# A helical minibinder against a putative pre-16S rRNA nuclease

The target was a putative pre-16S rRNA nuclease from an Anaerolineaceae bacterium, possibly a single domain of the full protein. Nothing here was measured in the laboratory: all structures and effects on binding are computational predictions.

Target sequence: MTDIKATGRKFLGVDHGDKRIGLALSDDTLRFARPLRIIEHVSREDDAKRVIDIAHIEACTDILVGVPYDSDGNVGPRARKVLRFVEMLKSLTTLQVDVWDESGSTMAFKNLSLQMGQSAKQRRKPSDDRVAALILQDYLDNHYLAKDKND

Starting binder, 77 residues: QEEEIDIDLEIMESMAKFLFEIDDDLSDLFILMYLFFKKYLSSGNKEKAKELFKYYLKFIIEEFLESLKKKKKKKKK

In silico complex, binder last:
């Protein structure tokens, strides 16, 4: 109801992949997400430390990690790997760490992006930060879009 | 409605190609903005679509200006 009280929050969105980690940032009003940067995967612990450092540099209060659950909503091998990263984050920081289901709608968004804008060109450029922005935007829409619809 | 969407898509693809020649990141930001814009437009949330466009346009312009400064700096050498 009173989302004005939530204006002190700032989210770092995270897409943790096998080779790279995509980062995204929320705006001051928690309405919009944007890509921030991509960093290389090194190890679960090093990744977590660098993500936490970036969260502090960007004055984030929250870290949101996308989890690729299976189509049935179950925790498969990919989701398990990401959840271990989430556990590492929680062990190393006092920042609020939450997860968000990136299956379904996030994947559809990603596939459409690839088909529309970049399929004609060789896709060698990483897009992990765009994926992180998709994940974070979906989270914000589900928590703050209801305000726009409830006018 | 369908014809307007097709025309908008052609314009957006042309802009993405133009921005790609300047900087890959500008093209990617534009495509991402377009995808969110389509999402909100198709869900009937025209006001959020307009606010999103405005929000992302700021970042695209800032990146474009930064890209021009980088080229001027290189040319000056």
């Amino acid at each position: 109801m009173t989302d004005i009280k939530a204006t002190g929050r700032k989210f770092l969105g995270v897409d943790h992949g096998d080779k790279r980690i995509g980062l995204a940032l929320s705006d001051d009003t928690l309405r919009f997400a944007r890509p921030l940067r991509i960093i290389e995967h090194v190890s679960r612990e090093d990744d977590a430390k660098r993500v936490i450092d970036i969260a502090h540099i960007e004055a984030c209060t929250d870290i949101l990690v996308g989890v690729p659950y299976d189509s049935d909503g179950n925790v498969g091998p990919r989701a398990r790997k990401v959840l271990r990263f989430v556990e590492m984050l929680k062990s190393l920081t006092t920042l609020q760490v939450d997860v968000w289901d990136e299956s379904g709608s996030t994947m559809a968004f990603k596939n459409l992006s690839l088909q529309m804008g970049q399929s004609a060109k060789q896709r060698r450029k990483p897009s992990d930060d765009r994926v992180a922005a998709l994940i974070l935007q979906d989270y914000l829409d589900n928590h703050y879009l209801a305000k726009d619809k409830n006018d | 409605q369908e014809e307007e969407i097709d025309i908008d898509l052609e314009i957006m693809e042309s802009m993405a190609k133009f921005l790609f020649e300047i900087d890959d990141d500008l093209s990617d930001l534009f495509i991402l903005m377009y995808l969110f814009f389509k999402k909100y437009l198709s869900s009937g949330n025209k006001e959020k679509a307009k606010e999103l466009f405005k929000y992302y346009l700021k970042f695209i312009i800032e990146e474009f200006l930064e890209s021009l400064k980088k080229k001027k700096k290189k040319k000056k050498k």

The starting design met the target mainly through helices 2 and 3. At the beginning of helix 2, binder D25 and D28 formed salt bridges with target K125 and R130. Further along, binder L32, L35 and F36 covered a largely nonpolar surface that included target F109, L112 and L134, while binder K39 and Y40 reached target D141. Helix 3 lay across target R31 to R34, where a loop runs into a strand. From helix 1, binder F20 rested against target K121.

## Polar edges and the contact face of helix 2

Trial 1 made the change E47→Q, and the design ranked about level with the start. Residue 47, in binder helix 3, had no lasting contact with the target as either glutamate or glutamine, which may be why its charge mattered little. Binder F20 lost its contact with target K121 at no evident cost. The starting design was retained.

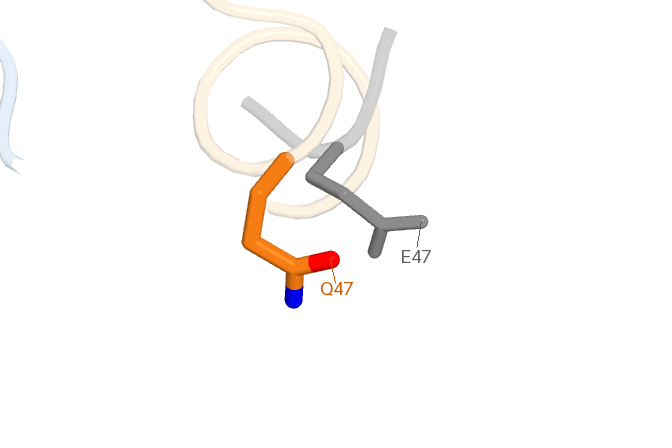
The binder change E47→Q, with the old side chain in gray and the new one in orange; target residues, blue in these close-ups, are too distant to appear here. Dashes in these pictures mark polar contacts in a single prediction; the text goes by what most predictions agree on, which may be fewer bonds.

In trial 2, L35→N and Y55→F were together predicted to be tolerated, with no gain, and were not kept. In helix 2, binder L35 had lain against target F109 and L112, and the smaller, polar asparagine reached only L112. In helix 3, binder F55 covered target D27, F32 and R34 just as the tyrosine had. This suggested that the ring mattered more there than the hydroxyl.

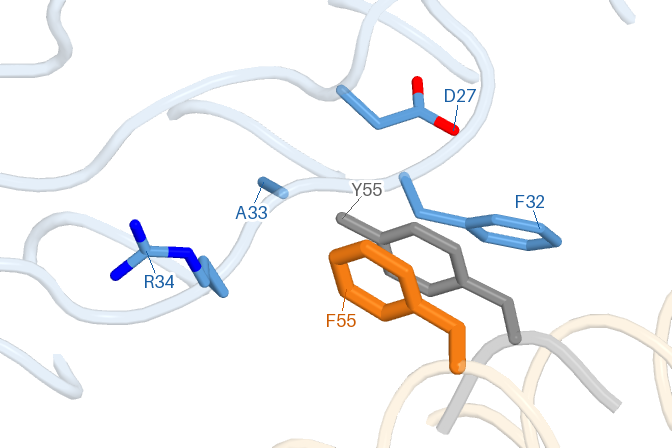
Binder Y55→F beside target D27, F32, A33 and R34.

Trial 3 combined D25→Y with L29→E, both in helix 2, and underperformed the starting design in silico. Binder D25 had paired with target K125 and R130, and binder L29 had touched target P35. The variant could not be placed reliably on the target, so its new contacts were unknown. Tyrosine cannot supply the aspartate's negative charge, a plausible cause, although the two changes were not separated.

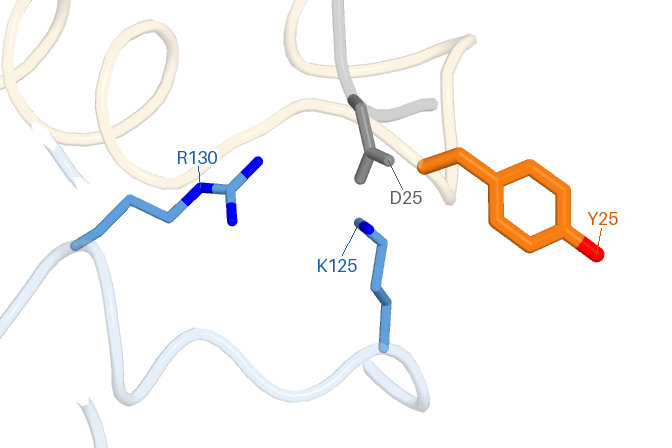
Binder D25→Y near target K125 and R130, with the variant laid onto the earlier design's pose.

Predicted affinity decreased in trial 4, which introduced I31→L and F36→V in helix 2. Binder I31 had contacted target Q118, and binder F36 had covered target L134 and Q137. Again the modelled binding arrangement was too uncertain to interpret. Valine has much less reach than phenylalanine and may have left that surface uncovered, but the altered branching at position 31 could also have contributed.

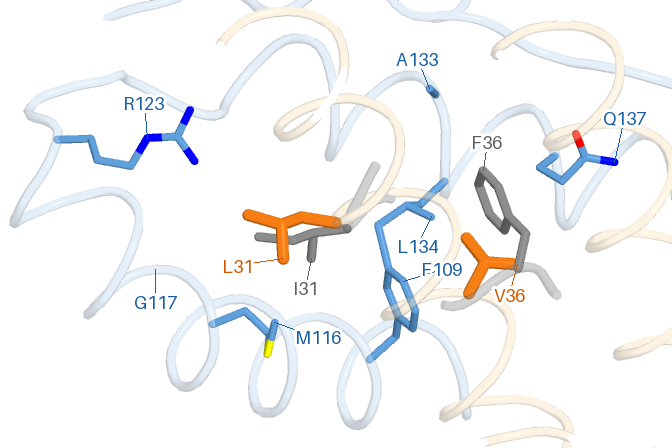
Binder I31→L and F36→V with target F109, M116, G117, R123, A133, L134 and Q137.

The pair in trial 5, L29→D and E51→D, was computed to be favorable and became the best design so far. Binder residue 29 exchanged its nonpolar contact with target P35 for a salt bridge to target R130, which binder D28 no longer bridged. In helix 3, the shorter D51 kept the salt bridge to target R31 and the contact with F32, and also lay against R31 itself.

Nearby, binder D23 gained a salt bridge to target K125, and the backbone of binder F20 formed a hydrogen bond to target R124. Short acidic side chains appeared to suit these basic patches, though neither change could be credited alone.

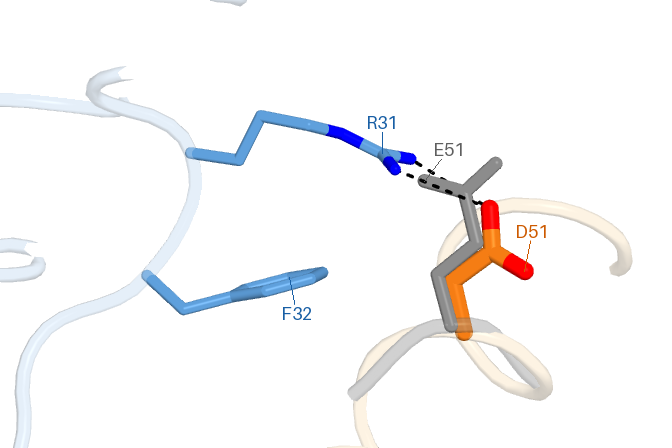
Binder E51→D next to target R31 and F32.

## The junction of helices 1 and 2, and the target strand

Trial 6 tested A16→L and L52→H, which ranked lower than the trial 5 design. In helix 1, binder A16 had sat against target M116, whereas the larger leucine made no persistent contact. In helix 3, H52 kept the leucine's contact with target F32 and added Q137. The cost might have come from disturbing helix 1 near target M116, or from placing a polar ring against target F32.

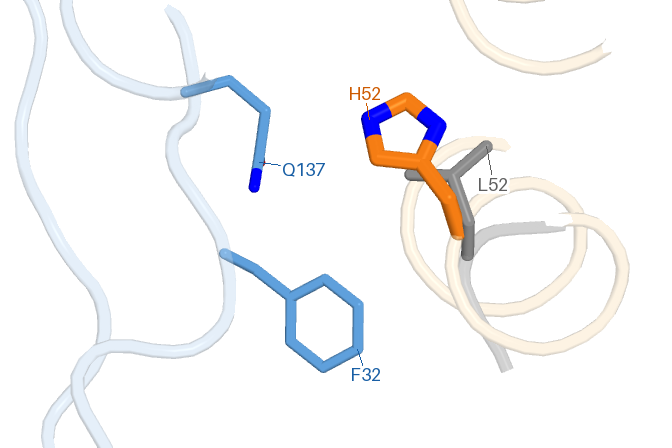
Binder L52→H with target F32 and Q137.

On its own, D25→W was predicted to be damaging in trial 7. Binder D25 had formed salt bridges to target K125 and R130, along with a backbone hydrogen bond to R130, but tryptophan only grazed K125. The neighbors suffered too: binder F20 and D24 lost hydrogen bonds to target R124, and binder D23 lost its bridge to K125. A small carboxylate at position 25 seemed to help hold this basic loop against the binder.

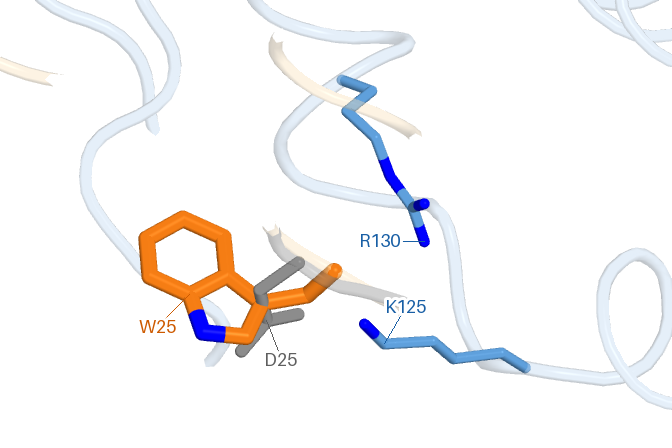
Binder D25→W near target K125 and R130.

With E21→W and D24→Y, trial 8 was computed to be unfavorable. Binder E21, in helix 1, had only brushed target R124, and tryptophan found no regular partner. Binder D24, at the start of helix 2, had hydrogen-bonded to the backbone of target R124 and K125 and formed a salt bridge with R124. Tyrosine replaced all of this with a contact to target Q122. Position 24 was therefore the likelier source of the loss, although both changes removed negative charge near the loop.

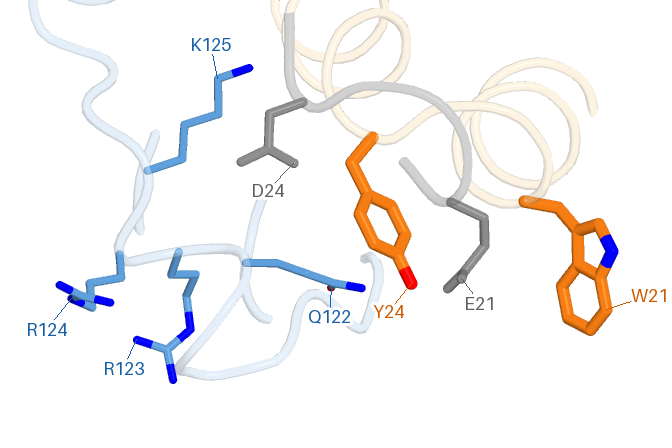
Binder D24→Y and E21→W with target Q122, R123, R124 and K125.

Trial 9 made the single change Y56→W in helix 3, and predicted affinity decreased sharply. Both residues lay on target R34 and P35, but only tyrosine hydrogen-bonded to the backbone of target A33. Binder F20, D23 and D24 also lost polar contacts with target R124 and K125. The missing hydroxyl may have mattered, and the more distant losses suggested that the bulkier ring also altered how the binder was seated.

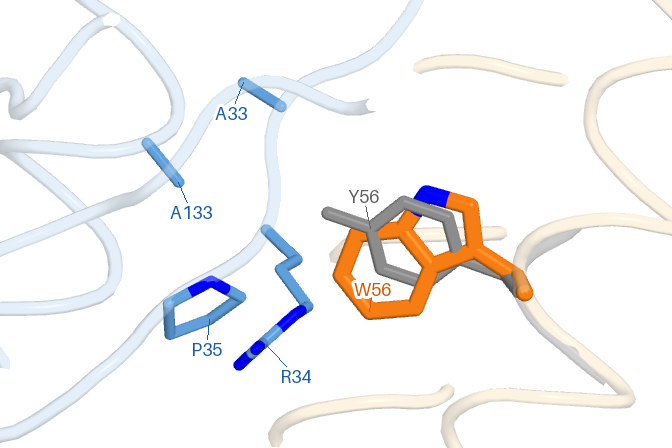
Binder Y56→W beside target A33, R34, P35 and A133.

F20→Q and D51→N, tested in trial 10, underperformed in silico. Binder F20 had spread over target Q118, Q122 and R123 and made a backbone hydrogen bond to R124, while glutamine kept only a faint contact with Q122. Binder N51 still touched target F32 but, being neutral, lost the salt bridge to R31. Either the lost aromatic surface or the lost charge pair could have explained the result.

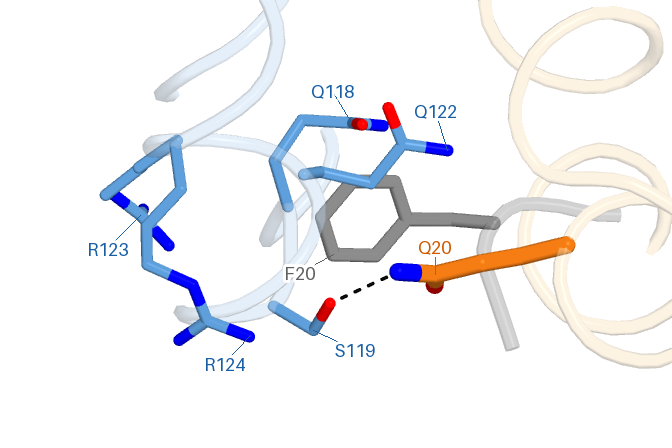
Binder F20→Q with target Q118, S119, Q122, R123 and R124.

Trial 11 paired D25→Y with F59→D and ranked far below the best design so far. Binder Y25 had no stable target contact, giving up the bridges to K125 and R130. In helix 3, binder F59 had covered target R34 and P35, but aspartate scarcely reached R34 despite their opposite charges. The binder shifted on the target, and its E13 and A16 left target M116. Weakening two separate anchors together probably accounted for the movement.

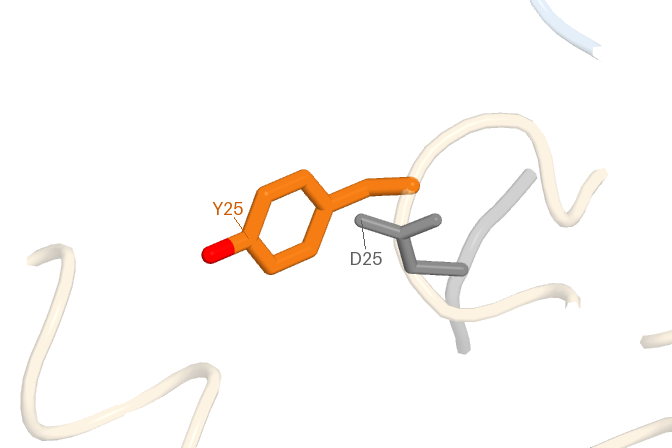
Binder D25→Y, with the old binder laid onto the new pose and no target residue near enough to be drawn.

In trial 12, D24→P and Y56→M were computed to be strongly unfavorable. No dependable model of the complex emerged, so only the former contacts could be interpreted. Proline lacks the carboxylate with which binder D24 had engaged target R124, and it constrains the backbone. Methionine has neither the ring nor the hydroxyl that binder Y56 had presented to target A33, R34 and P35. Both losses may have contributed.

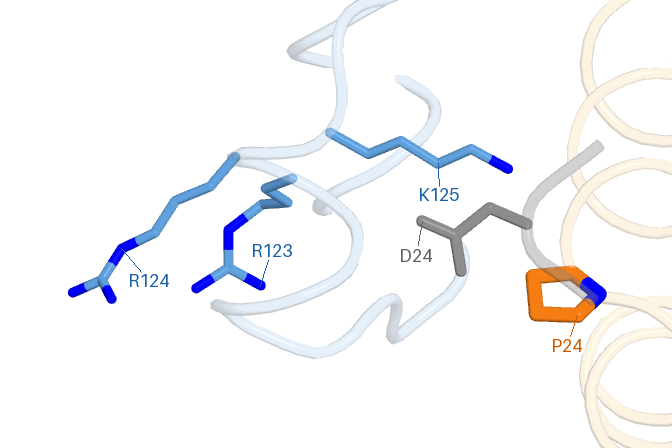
Binder D24→P near target R123, R124 and K125.

## Helix 2 against the target's helical surface

Trial 13 introduced S27→Y and D28→W, and predicted affinity was essentially unchanged. Binder residue 27 gave up a hydrogen bond to target Q118 for light contact with S113 and M116. Binder residue 28 lost a salt bridge to target R123, but its new indole ring spread across F109, S113, K125, P126 and R130. Binder F20 and D23 lost polar contacts with the basic loop. Added packing may have offset the lost polar interactions, and the pair was not carried forward.

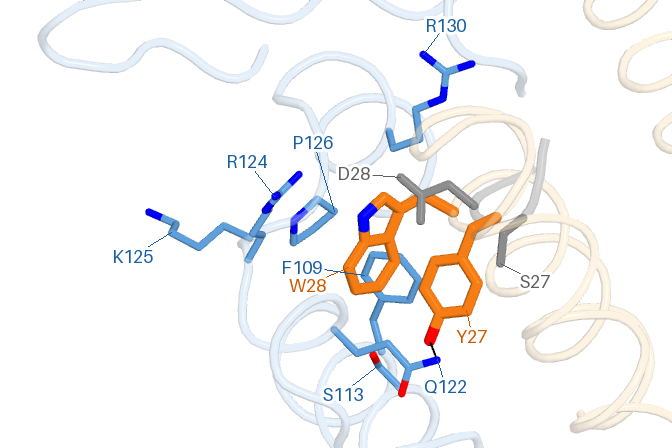
Binder D28→W and S27→Y among target F109, S113, Q122, R124, K125, P126 and R130.

The changes of trial 14, I31→M and K38→Y, were predicted to be highly damaging. Binder I31 had lain against target F109, L112 and M116; methionine kept L112 and M116 but traded F109 for S113. Binder residue 38 had no sustained target contact before or after, and binder A16 and F20 lost some of theirs. The compact, branched isoleucine may have fitted better than a flexible chain, but an indirect effect of Y38 could not be excluded.

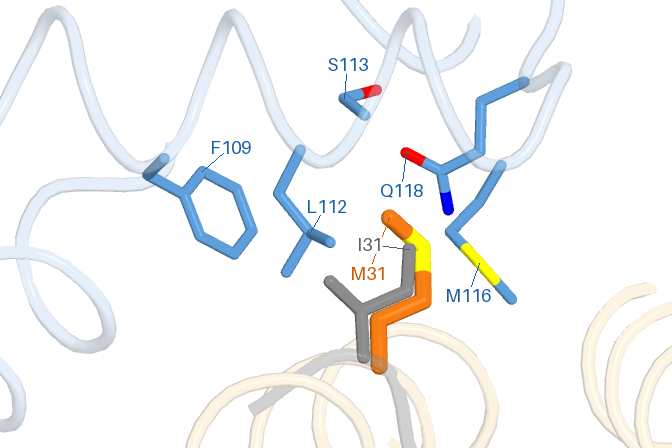
Binder I31→M with target F109, L112, S113, M116 and Q118.

Trial 15 made only L35→Y, which outperformed the trial 5 design in silico and replaced it as the best design so far. Binder L35 had contacted target A108, F109 and L112, whereas tyrosine reached from L112 across to L134. The longer aromatic side chain may have helped by spanning two target helices. Since asparagine had been tolerated here in trial 2, alongside Y55→F, the position seemed permissive, with room for a better fit than leucine offered.

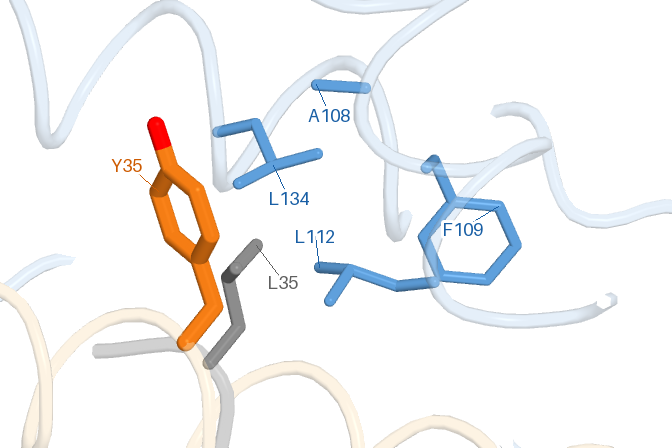
Binder L35→Y with target A108, F109, L112 and L134.

## The aromatic face of helix 3 and the interface margins

Predicted affinity increased in trial 16 with L52→F and Y55→W, and both were carried forward. Binder F52 kept the contact with target F32 and extended to Q137. Binder W55 retained target D27, F32 and R34 and added A33. Meanwhile, binder F20 moved onto target M116, G117 and A120.

Larger rings plausibly covered the region around target F32 more completely, although the share of each change was unknown. Binder H52 had also reached target Q137 in trial 6, so that contact alone did not guarantee a gain.

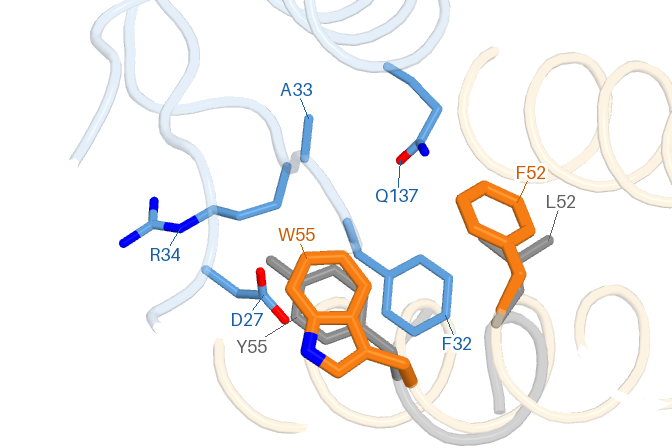
Binder Y55→W and L52→F with target D27, F32, A33, R34 and Q137.

Trial 17, with S27→A and I31→R, ranked much lower than the trial 16 design. Alanine removed the hydrogen bond from binder S27 to target R124. Binder R31 reached target S113, M116 and Q118 but left F109 and L112, which the isoleucine had covered. Binder K17 and F20 also came away from target M116. A long, charged side chain was probably a poor match for this nonpolar patch, with the lost hydrogen bond a possible further cost.

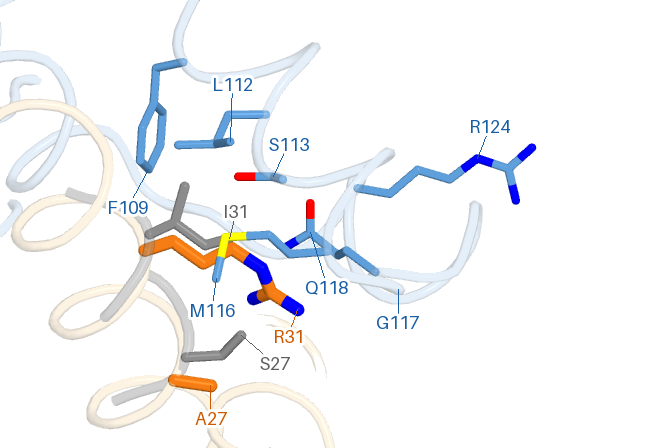
Binder I31→R and S27→A with target F109, L112, S113, M116, G117, Q118 and R124.

For I22→S and E47→Q in trial 18, predicted affinity decreased steeply. Neither binder position had a consistent target contact before or after, so direct contacts did not explain this. Elsewhere, binder E13, A16 and K17 lost target M116, and binder E63 came close to the similarly charged target D129. E47→Q had been neutral in trial 1, though on a different background, which cast suspicion on I22→S. The isoleucine may have helped position helix 1 within the binder.

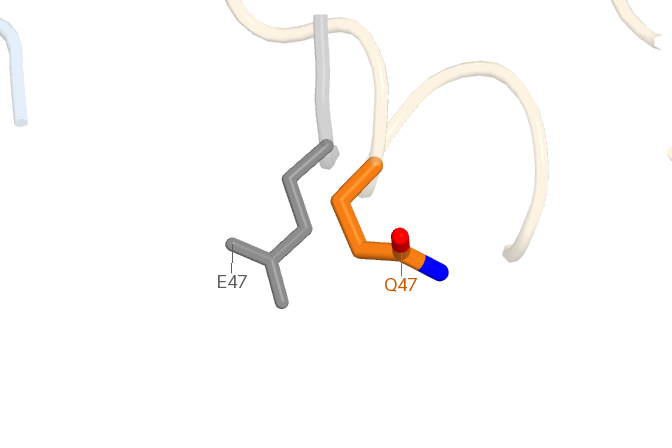
Binder E47→Q, with no target residue close enough to be shown.

## The complex as a whole

The best design overall came from trial 16 and carried L29→D, L35→Y, E51→D, L52→F and Y55→W. It ranked far above the starting design, and its interface was predicted with confidence.

Final binder sequence: QEEEIDIDLEIMESMAKFLFEIDDDLSDDFILMYYFFKKYLSSGNKEKAKDFFKWYLKFIIEEFLESLKKKKKKKKK

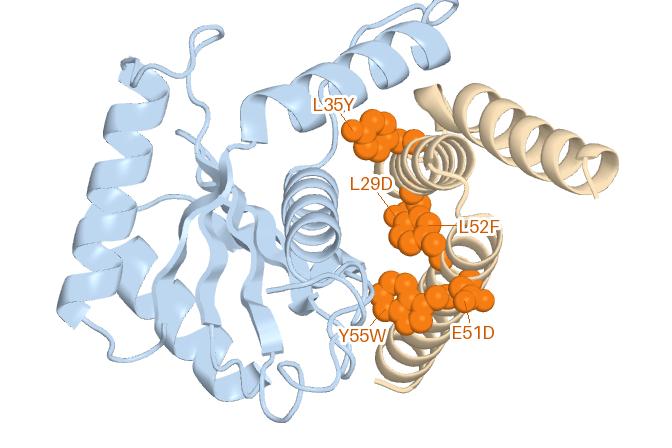
The whole final complex, with the target in pale blue, the binder in pale orange and the side chains that differ from the start as orange spheres.

## What the predictions favor for this target

The predictions favored short acidic side chains facing the target's basic loop and R130. In the final model, binder D24 and D28 paired with target R124, and binder D25 and D29 with target R130. Binder D25 had the clearest support, since every variant replacing it ranked lower, including a single change. Position 28 was more accommodating, accepting tryptophan alongside S27→Y.

Against target F109, L112, M116 and L134, the models favored nonpolar and aromatic coverage from binder I31, L32, Y35 and F36, with F20 over target M116 to A120. Tyrosine at 35 was the only gain traced to a single change. Every replacement of binder I31 ranked lower, though each came with a second change.

Around target F32 to P35, the preferred binder surface was aromatic: F52, W55, Y56 and F59. Larger was not always better, as tryptophan at 56 was strongly disfavored. Tyrosine there no longer showed its hydrogen bond to target A33 in the final model, so shape may matter as much as that bond. At the rim, binder D51 paired with target R31, while binder K39, Y40 and K48 met target D138, Q137 and D141, although those three binder positions were never varied.

The predictions argued against swapping the acids at binder positions 24 and 25 for bulky rings, putting a charge at 31, or shrinking the aromatic residues at 20, 36 and 59, with most of that evidence coming from paired changes. They also advised care with residues such as binder I22, which made no steady contact with the target but may have supported the residues that did.